Scientist: This site on the addiction module toxin RelE from Nocardia poses a charge problem: acidic and basic side chains sit close together, so a binder residue attracted to one may be repelled by its neighbour. Our binder is an antibody Fv, numbered sequentially along each chain.

Target: MPSVYSGQEELRWVGDALDRLRELPQPVQRGLGYGLHRVQTGQTPLDFKPMPTVGSGAFELRFRDRTGAYRMFYVARFGDVVYVLHTFTKKTQKTAPGDLSVGRDRYRAAEADARKG

Starting design: VH: EVQLLESGGGLVQPGGSLRLSCAASGFTFRSASMSWVRQAPGKGLEWVSSIGAGDFGIYYADSVKGRFTISRDNSKNTLYLQMNSLRAEDTAVYYCARLGYRSRGGYYEDFVWGQGTTVTVSS VL: QAVLTQPASLSASPGASASLTCTLRSGISIAIYPVYWYQQKPGSPPQYLLRYFSDSDKQQGSGVPSRFSGSKDASANAGILLISGLQSEDEADYYCMIELQGREVFGGGTKLTVL

A model of the two together, with the target as the first chain:
């Protein structure tokens, strides 16, 4: 009965984004997972950033602890689905070109997925 | 060299219980996602369950949910599958597998299969 | 209705090419899923061959010959394993797999015969 009012958008994990999350330390998984939950329920994540260099309506969830700085690209403008594009560790203050390239490739895959279904 | 060695298979009656173990070596076990995949005689591969490094990474096939429990002991480099309320259709070779992933250093760690252990559920 | 469909069998001559398909059912798009391929010979566990998400995001298993390659056919909603220069040792069962939102889903497998 509590779930009757749980308005929660579907998550779709693109590429290896879920596997990359599952291999991170447990506090990191919880931190990024909480951010995704807020997105799924129409709320604003506590720490996020627009990522137009990945694609229109793309964002970056952010989490940091003693083990590192962690990031997750997502897009939620394609229907009632939150696409999680990329999960990665940020080694420098600037997002690596390789992570941006992965983000862009997967943004296009998410766009294609949304058009077919 | 990466090795996965399953044990704990055997003959068990319907309704019985069995615990499978998978001893892992040659890689950083605590960081790897692991799974169990089974193959009934003459049949294809069927995923059973998987576990990541954290609470958010545990998944079960619908056919085993509520009866099977996946767990790991990182101090022993061992993956477990506790199987309860066993049925004849659970008869299979059970494989331990390590999912492939890209490490922080950019190295790709291949997907690896174990040798398998046989579970037979028969009265 | 199966989530991933593979033809049950395929035959090809030594030196030829074989194209093994792995079709994802309608309503689920192959576009966002890496396709994993495994080889299994009789009496042996499966062996990882390769993974294909896109031309810029793919990975060959260690020791797997370059004559094995992966691709996708978007119009057919399918993953493809291409084996060129077929050799007798390529005779085996071949499985595809995707991770469907945390669940591993295997195709039914294709028995490849090299005649």
């Amino acid at each position: 009965m509590p779930s009757v009012y749980s308005g929660q958008e579907e998550l779709r994990w693109v590429g290896d984004a879920l596997d990359r999350l599952r291999e991170l330390p447990q506090p990191v998984q919880r931190g990024l997972g909480y951010g995704l939950h807020r997105v799924q329920t129409g709320q604003t994540p506590l720490d996020f950033k627009p990522m137009p260099t990945v694609g229109s309506g793309a964002f970056e969830l952010r989490f940091r602890d003693r083990t590192g700085a962690y990031r997750m690209f997502y897009v939620a403008r394609f229907g009632d689905v939150v696409y999680v594009l990329h999960t990665f560790t940020k080694k420098t203050q600037k997002t690596a070109p390789g992570d941006l390239s992965v983000g862009r490739d997967r943004y296009r895959a998410a766009e294609a997925d949304a058009r077919k279904g | 060299e990466v090795q996965l060695l399953e044990s704990g298979g055997g003959l068990v009656q319907p309704g019985g219980s069995l615990r499978l173990s998978c001893a892992a070596s040659g890689f950083t076990f605590r960081s790897a996602s692991m799974s169990w995949v089974r193959q009934a005689p003459g049949k294809g591969l069927e995923w059973v369950s998987s576990i990541g490094a954290g609470d958010f990474g545990i998944y079960y096939a619908d056919s085993v949910k509520g009866r099977f429990t996946i767990s790991r002991d990182n101090s022993k480099n061992t993956l477990y599958l506790q199987m309860n309320s066993l049925r004849a259709e659970d008869t299979a070779v059970y494989y331990c597998a390590r999912l492939g992933y890209r490490s922080r250093g950019g190295y790709y760690e291949d997907f690896v299969w174990g040798q398998g252990t046989t579970v037979t559920v028969s009265s | 209705q199966a989530v991933l469909t593979q033809p049950a069998s395929l035959s090809a001559s030594p030196g030829a090419s074989a194209s093994l398909t792995c079709t994802l059912r309608s309503g689920i798009s192959i576009a966002i899923y890496p396709v994993y391929w495994y080889q299994q010979k009789p009496g042996s566990p499966p062996q990882y061959l390769l993974r294909y998400f896109s031309d810029s995001d793919k990975q060959q298993g260690s020791g797997v010959p370059s004559r094995f390659s992966g691709s996708k056919d978007a119009s057919a909603n399918a993953g493809i394993l291409l084996i060129s220069g077929l050799q007798s040792e390529d005779e085996a069962d071949y499985y595809c797999m995707i991770e469907l939102q945390g669940r591993e889903v295997f195709g039914g497998g294709t028995k490849l015969t090299v005649l």

Colleague: Every structure and outcome here is computed rather than measured. Each design is made from, and compared with, the current lead, initially the starting Fv.

Scientist: Could glycine in place of heavy Arg102, with leucine in place of light Asp57, cost the binder some grip?

Colleague: Yes, the predicted grip loosens greatly. In the lead, Arg102 in CDR-H3 lies against target Arg20 despite their like charges, and Asp57 in CDR-L2 forms a salt bridge with target Arg106. Leucine cannot keep that bridge, but the design has no reliable pose, and either swap could be responsible.

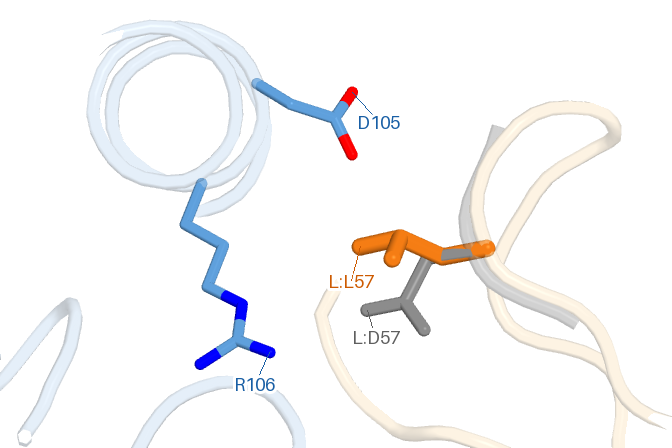
Leucine (orange) in place of light Asp57 (gray), overlaid on the lead's pose, with target Asp105 and Arg106 in blue. Only one of the repeated predictions is pictured each time, with dashes for its possible hydrogen bonds; only those that persist from model to model count as bonds in the text.

Scientist: How does binding change with leucine in place of heavy Gly54 and asparagine in place of heavy Tyr59?

Colleague: Predicted binding erodes severely. Both sit in CDR-H2, where Gly54 grazes target Arg22, Gln26 and Gln29, and Tyr59 rests against Arg22. With no dependable pose, I can only suggest crowding by leucine or loss of the aromatic ring's support.

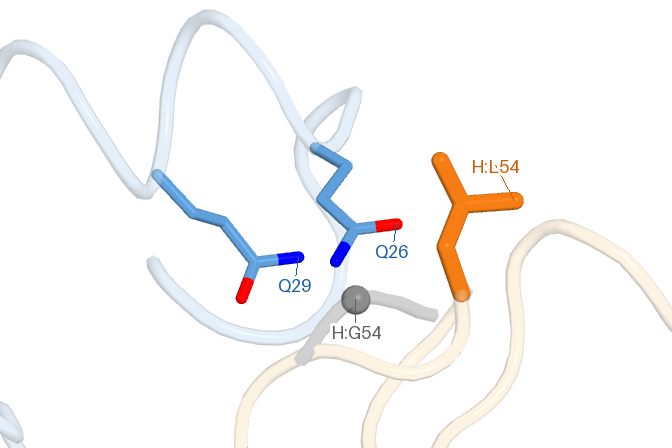
Leucine in place of heavy Gly54, with target Gln26 and Gln29.

Scientist: Does histidine in place of heavy Asp55 weaken binding?

Colleague: Yes, sharply, in the prediction. This CDR-H2 aspartate makes a hydrogen bond to target Gln26 and a salt bridge to target Arg30. Histidine lacks the negative charge, which may be why no convincing complex emerges.

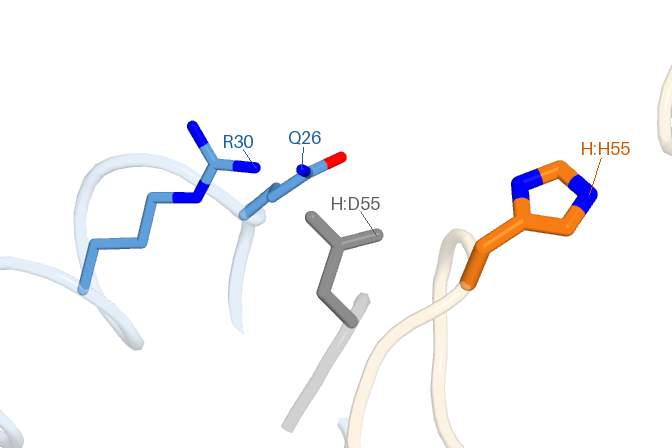
Histidine in place of heavy Asp55, overlaid on the lead's pose, with target Gln26 and Arg30.

Scientist: Do tryptophan in place of heavy Gly52 and glycine in place of heavy Asp55 compromise recognition?

Colleague: Yes, modelled recognition is badly compromised, leaving the pose uncertain. Gly52 in CDR-H2 just brushes target Arg22, and an indole may not fit there. The other swap removes the partner of target Arg30, so the causes are entangled.

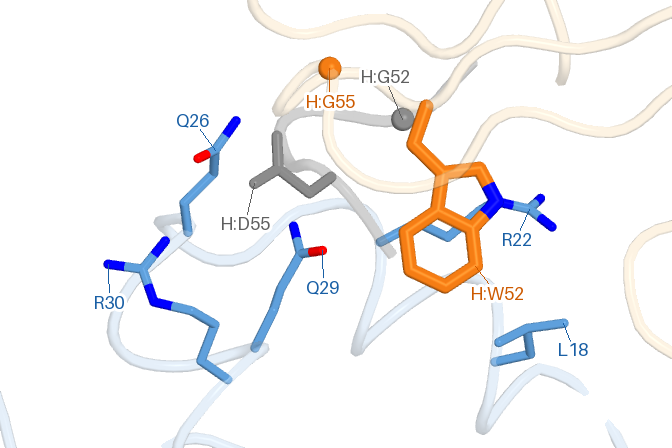
Tryptophan in place of heavy Gly52 and glycine in place of heavy Asp55, with target Arg22, Gln26 and Arg30.

Scientist: Is leucine in place of light Glu99 harmful or helpful to the complex?

Colleague: It is predicted to be very harmful. Glu99 in CDR-L3 forms a salt bridge with target Arg22 while lying near the like charge of target Asp19. Leucine yields no trustworthy pose, suggesting that the attraction outweighs the repulsion.

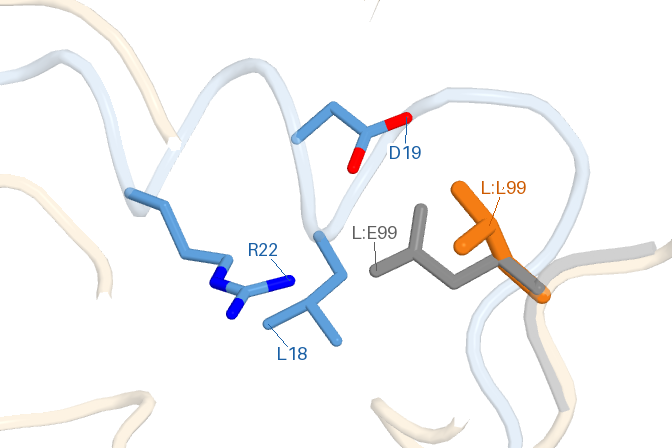
Leucine in place of light Glu99, with target Leu18, Asp19 and Arg22.

Scientist: Could isoleucine in place of heavy Asp55 loosen the grip?

Colleague: Yes, the computed grip is far looser, with no settled pose. Isoleucine's side chain can neither hydrogen-bond to target Gln26 nor pair with target Arg30. As with histidine, the missing carboxylate is a plausible cause.

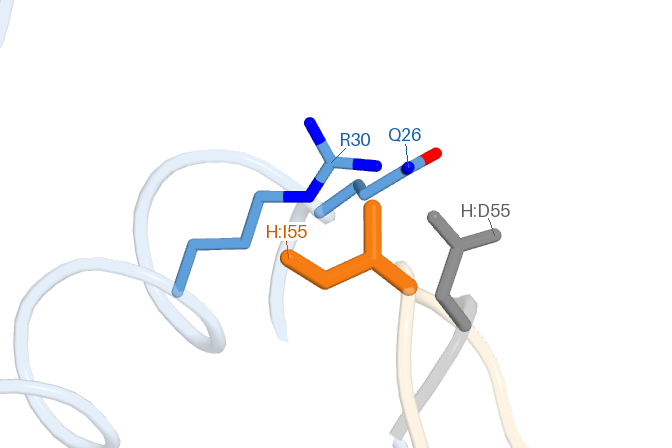
Isoleucine in place of heavy Asp55, overlaid on the lead's pose, with target Gln26 and Arg30.

Scientist: Explain briefly how tryptophan in place of heavy Gly57 changes binding.

Colleague: It erodes predicted binding. This CDR-H2 glycine hardly meets target Arg22, whereas tryptophan lies against target Leu18, Leu21 and Arg22 and hydrogen-bonds to Gln29. However, light Gln101 loses its contacts with target Arg12 and the Trp13 backbone. Bulk in one loop may shift the fit of another.

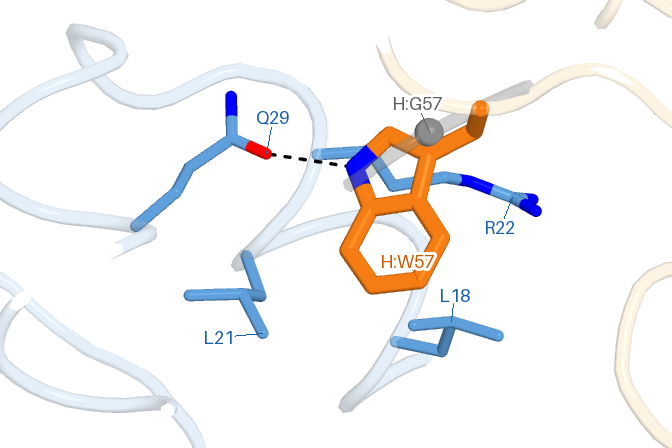
Tryptophan in place of heavy Gly57, with target Leu18, Leu21, Arg22 and Gln29.

Scientist: Does tyrosine in place of heavy Ser50 weaken binding?

Colleague: Yes, far weaker binding is expected. Ser50 in CDR-H2 has no consistent target contact, and the new design cannot be placed reliably, so contacts don't explain this. The ring may lack room.

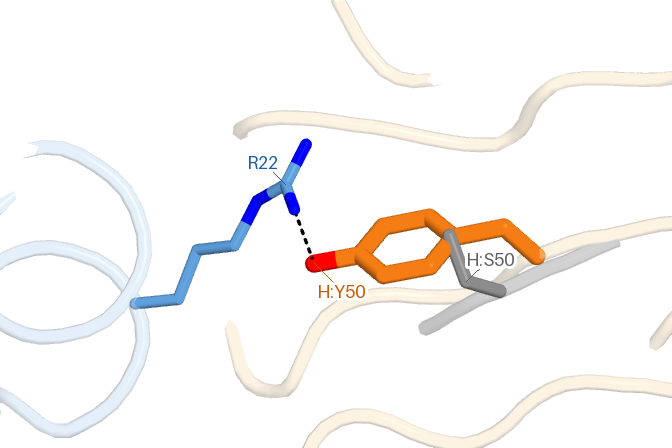
Tyrosine in place of heavy Ser50, with target Arg22.

Scientist: Do histidine in place of heavy Arg102 and glycine in place of light Asp57 compromise recognition?

Colleague: Yes, predicted recognition suffers greatly, and no clear pose remains. Again the side chains meeting target Arg20 and Arg106 change together, so we cannot say which matters more.

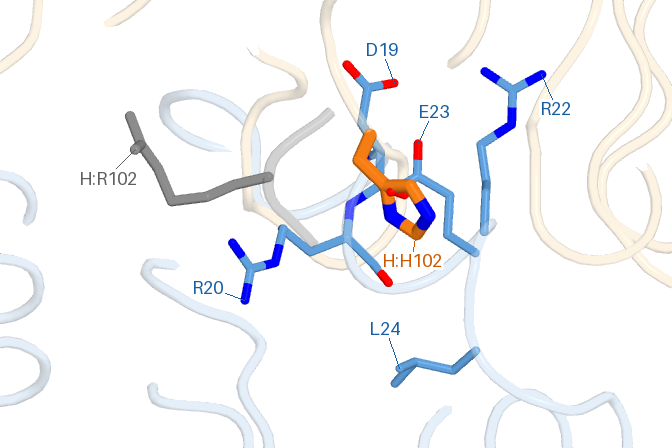
Histidine in place of heavy Arg102, overlaid on the lead's pose, with target Asp19, Arg20 and Glu23.

Scientist: Is glutamine in place of heavy Phe56, with tyrosine in place of light Asp57, harmful or helpful?

Colleague: Very harmful, by the prediction. The swaps remove a CDR-H2 ring resting on target Gly33 and the charge paired with target Arg106. Either loss could account for the lack of a credible pose.

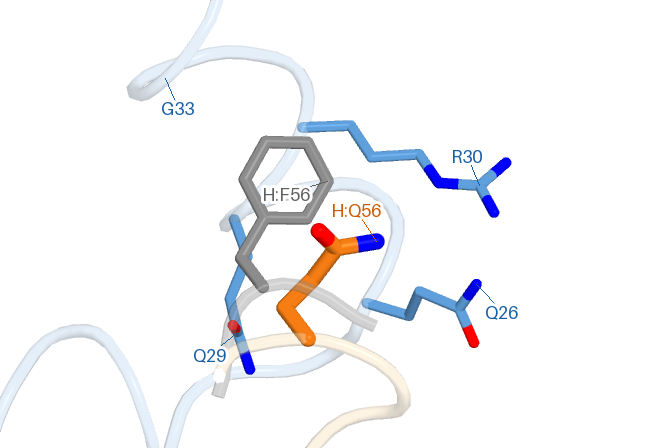
Glutamine in place of heavy Phe56, overlaid on the lead's pose, with target Gln26, Gln29, Arg30 and Gly33.

Scientist: Could arginine in place of heavy Ser31, with leucine in place of light Phe53, cost some grip?

Colleague: Yes, the modelled grip loosens drastically. Ser31 in CDR-H1 only skims target Glu23, while Phe53 in CDR-L2 covers target Val14, Gly15 and Arg106. Leucine may cover that patch poorly, or arginine may intrude; the pose is too uncertain to tell.

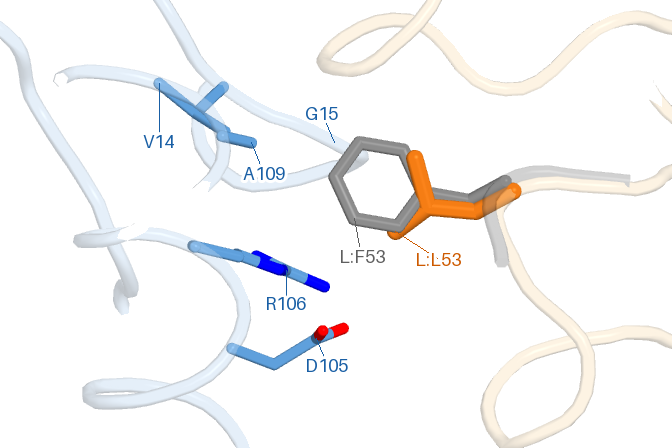
Leucine in place of light Phe53, overlaid on the lead's pose, with target Val14, Gly15 and Arg106.

Scientist: What does valine in place of light Gly102 do to binding?

Colleague: It severely erodes computed binding. Gly102 in CDR-L3 sits just within reach of target Leu18 and Arg22. Valine gives no reliable pose, perhaps because its branched side chain crowds them or strains the loop.

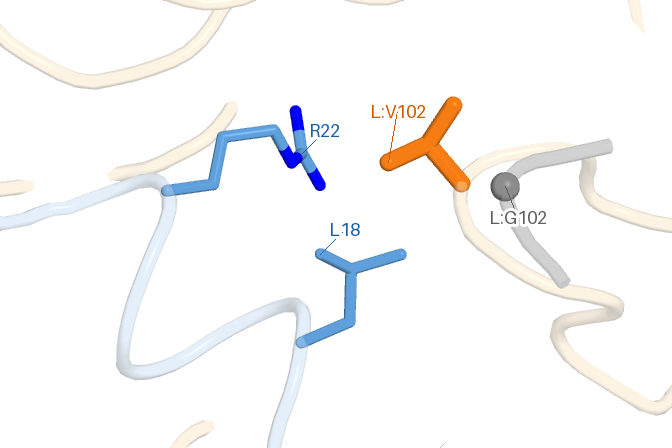
Valine in place of light Gly102, with target Leu18 and Arg22.

Scientist: Does arginine in place of heavy Leu99 weaken binding?

Colleague: No, it strengthens predicted binding, and this design becomes the current lead. Leu99 in CDR-H3 scarcely reaches target Asp19 and Arg22. Arginine forms a salt bridge with Asp19, and the heavy Gly100 backbone gains a hydrogen bond to target Arg20. These gains apparently outweigh the nearby like charge of Arg22 and the loss of light Gln101's contacts with target Arg12 and Trp13.

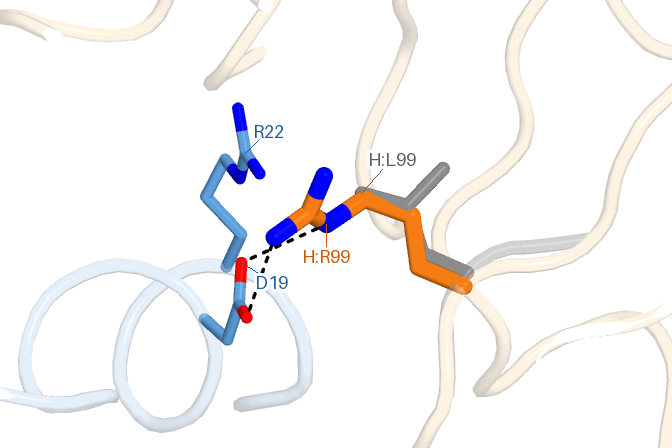
Arginine in place of heavy Leu99, with target Asp19 and Arg22.

Scientist: Does threonine in place of heavy Phe56 compromise recognition?

Colleague: Yes, modelled recognition is compromised. In the current lead, the ring rests on target Gln29. Threonine hydrogen-bonds to that residue and touches target Gln26, but the bond from heavy Gly100 to target Arg20 disappears. The new contacts seem not to repay these losses, so phenylalanine stays.

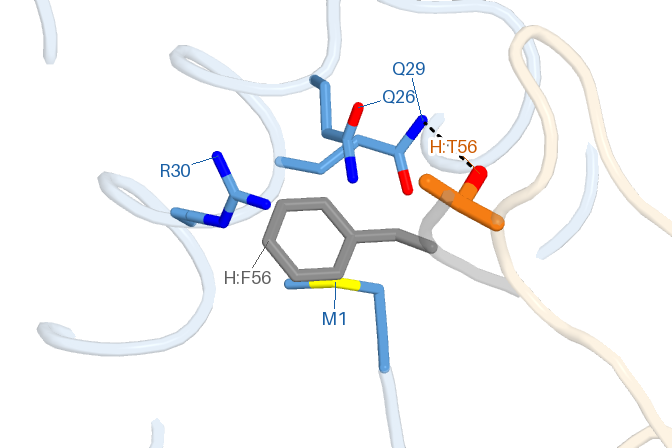
Threonine in place of heavy Phe56, with target Gln26, Gln29 and Arg30.

Scientist: Is threonine in place of heavy Ser33, with glutamine in place of light Pro34, harmful or helpful?

Colleague: Helpful, in the prediction, so both join heavy Arg99 in the current lead. Little changes locally. In CDR-H1, serine grazes target Arg22 and Glu23, and threonine only Arg22; in CDR-L1, glutamine lies against target Gly15 as proline does. Hydrogen bonds appear elsewhere, linking heavy Ser50 and the heavy Gly57 backbone to target Arg22, and light Gln101 to the target Leu11 backbone. The loops may settle differently, but neither swap can take the credit alone.

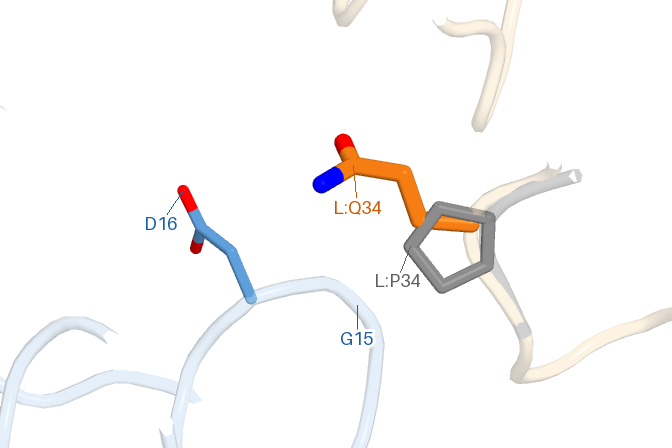
Glutamine in place of light Pro34, with target Gly15 and Asp16.

Scientist: Could arginine in place of light Ser54, with lysine in place of light Gln101, cost some grip?

Colleague: Yes, the predicted grip loosens. Ser54 in CDR-L2 hydrogen-bonds to target Asp105, and Gln101 in CDR-L3 to target Glu10 and the Leu11 backbone. Arginine merely brushes target Asp105 and Ala109, and lysine hardly meets Glu10. Light Ser56 picks up a bond to Asp105, and light Asp57 no longer sits near that like charge, but heavy Ala53 loses its backbone bond to target Gln29. The design apparently gives up well-placed hydrogen bonds without gaining salt bridges.

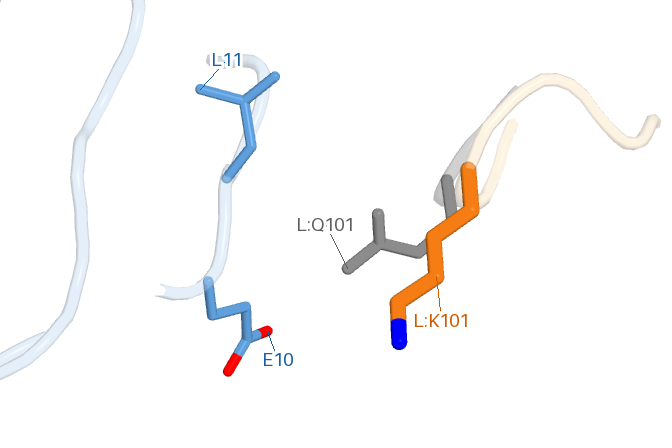
Lysine in place of light Gln101, with target Glu10 and Leu11.

Scientist: Which design is best overall?

Colleague: The one with arginine in place of heavy Leu99, threonine in place of heavy Ser33 and glutamine in place of light Pro34. It is predicted to bind better than the start, with moderate confidence in its interface.

Final design: VH: EVQLLESGGGLVQPGGSLRLSCAASGFTFRSATMSWVRQAPGKGLEWVSSIGAGDFGIYYADSVKGRFTISRDNSKNTLYLQMNSLRAEDTAVYYCARRGYRSRGGYYEDFVWGQGTTVTVSS VL: QAVLTQPASLSASPGASASLTCTLRSGISIAIYQVYWYQQKPGSPPQYLLRYFSDSDKQQGSGVPSRFSGSKDASANAGILLISGLQSEDEADYYCMIELQGREVFGGGTKLTVL

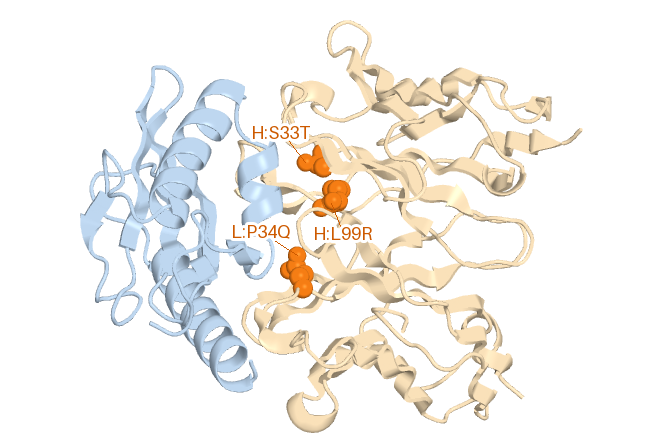
The whole final complex, with the target pale blue, the binder pale orange and side chains that differ from the start as orange spheres.

Scientist: So what does this target want from a binder?

Colleague: The predictions favor an opposite charge for each of target Asp19 and Arg22, supplied by heavy Arg99 and light Glu99. Heavy Ser50, Tyr59 and the CDR-H2 backbone also surround Arg22. Heavy Phe56 does better than threonine against the target glutamines, and heavy Thr33 and light Gln34 are favored as a pair.

On the light chain, hydrophobic Ile32 and Phe53 cover the patch around target Val14, Ser54 and Gln101 supply neutral hydrogen bonding, and Asp57 pairs with target Arg106, though none is tested alone.

The predictions argue against removing the acid at light Glu99 or heavy Asp55, although Asp55's starting contacts are absent from the final interface. They also disfavor added bulk at heavy Ser50, heavy Gly57 and light Gly102, and possibly heavy Gly52 and Gly54: small residues seem to leave target Arg22 the room it needs.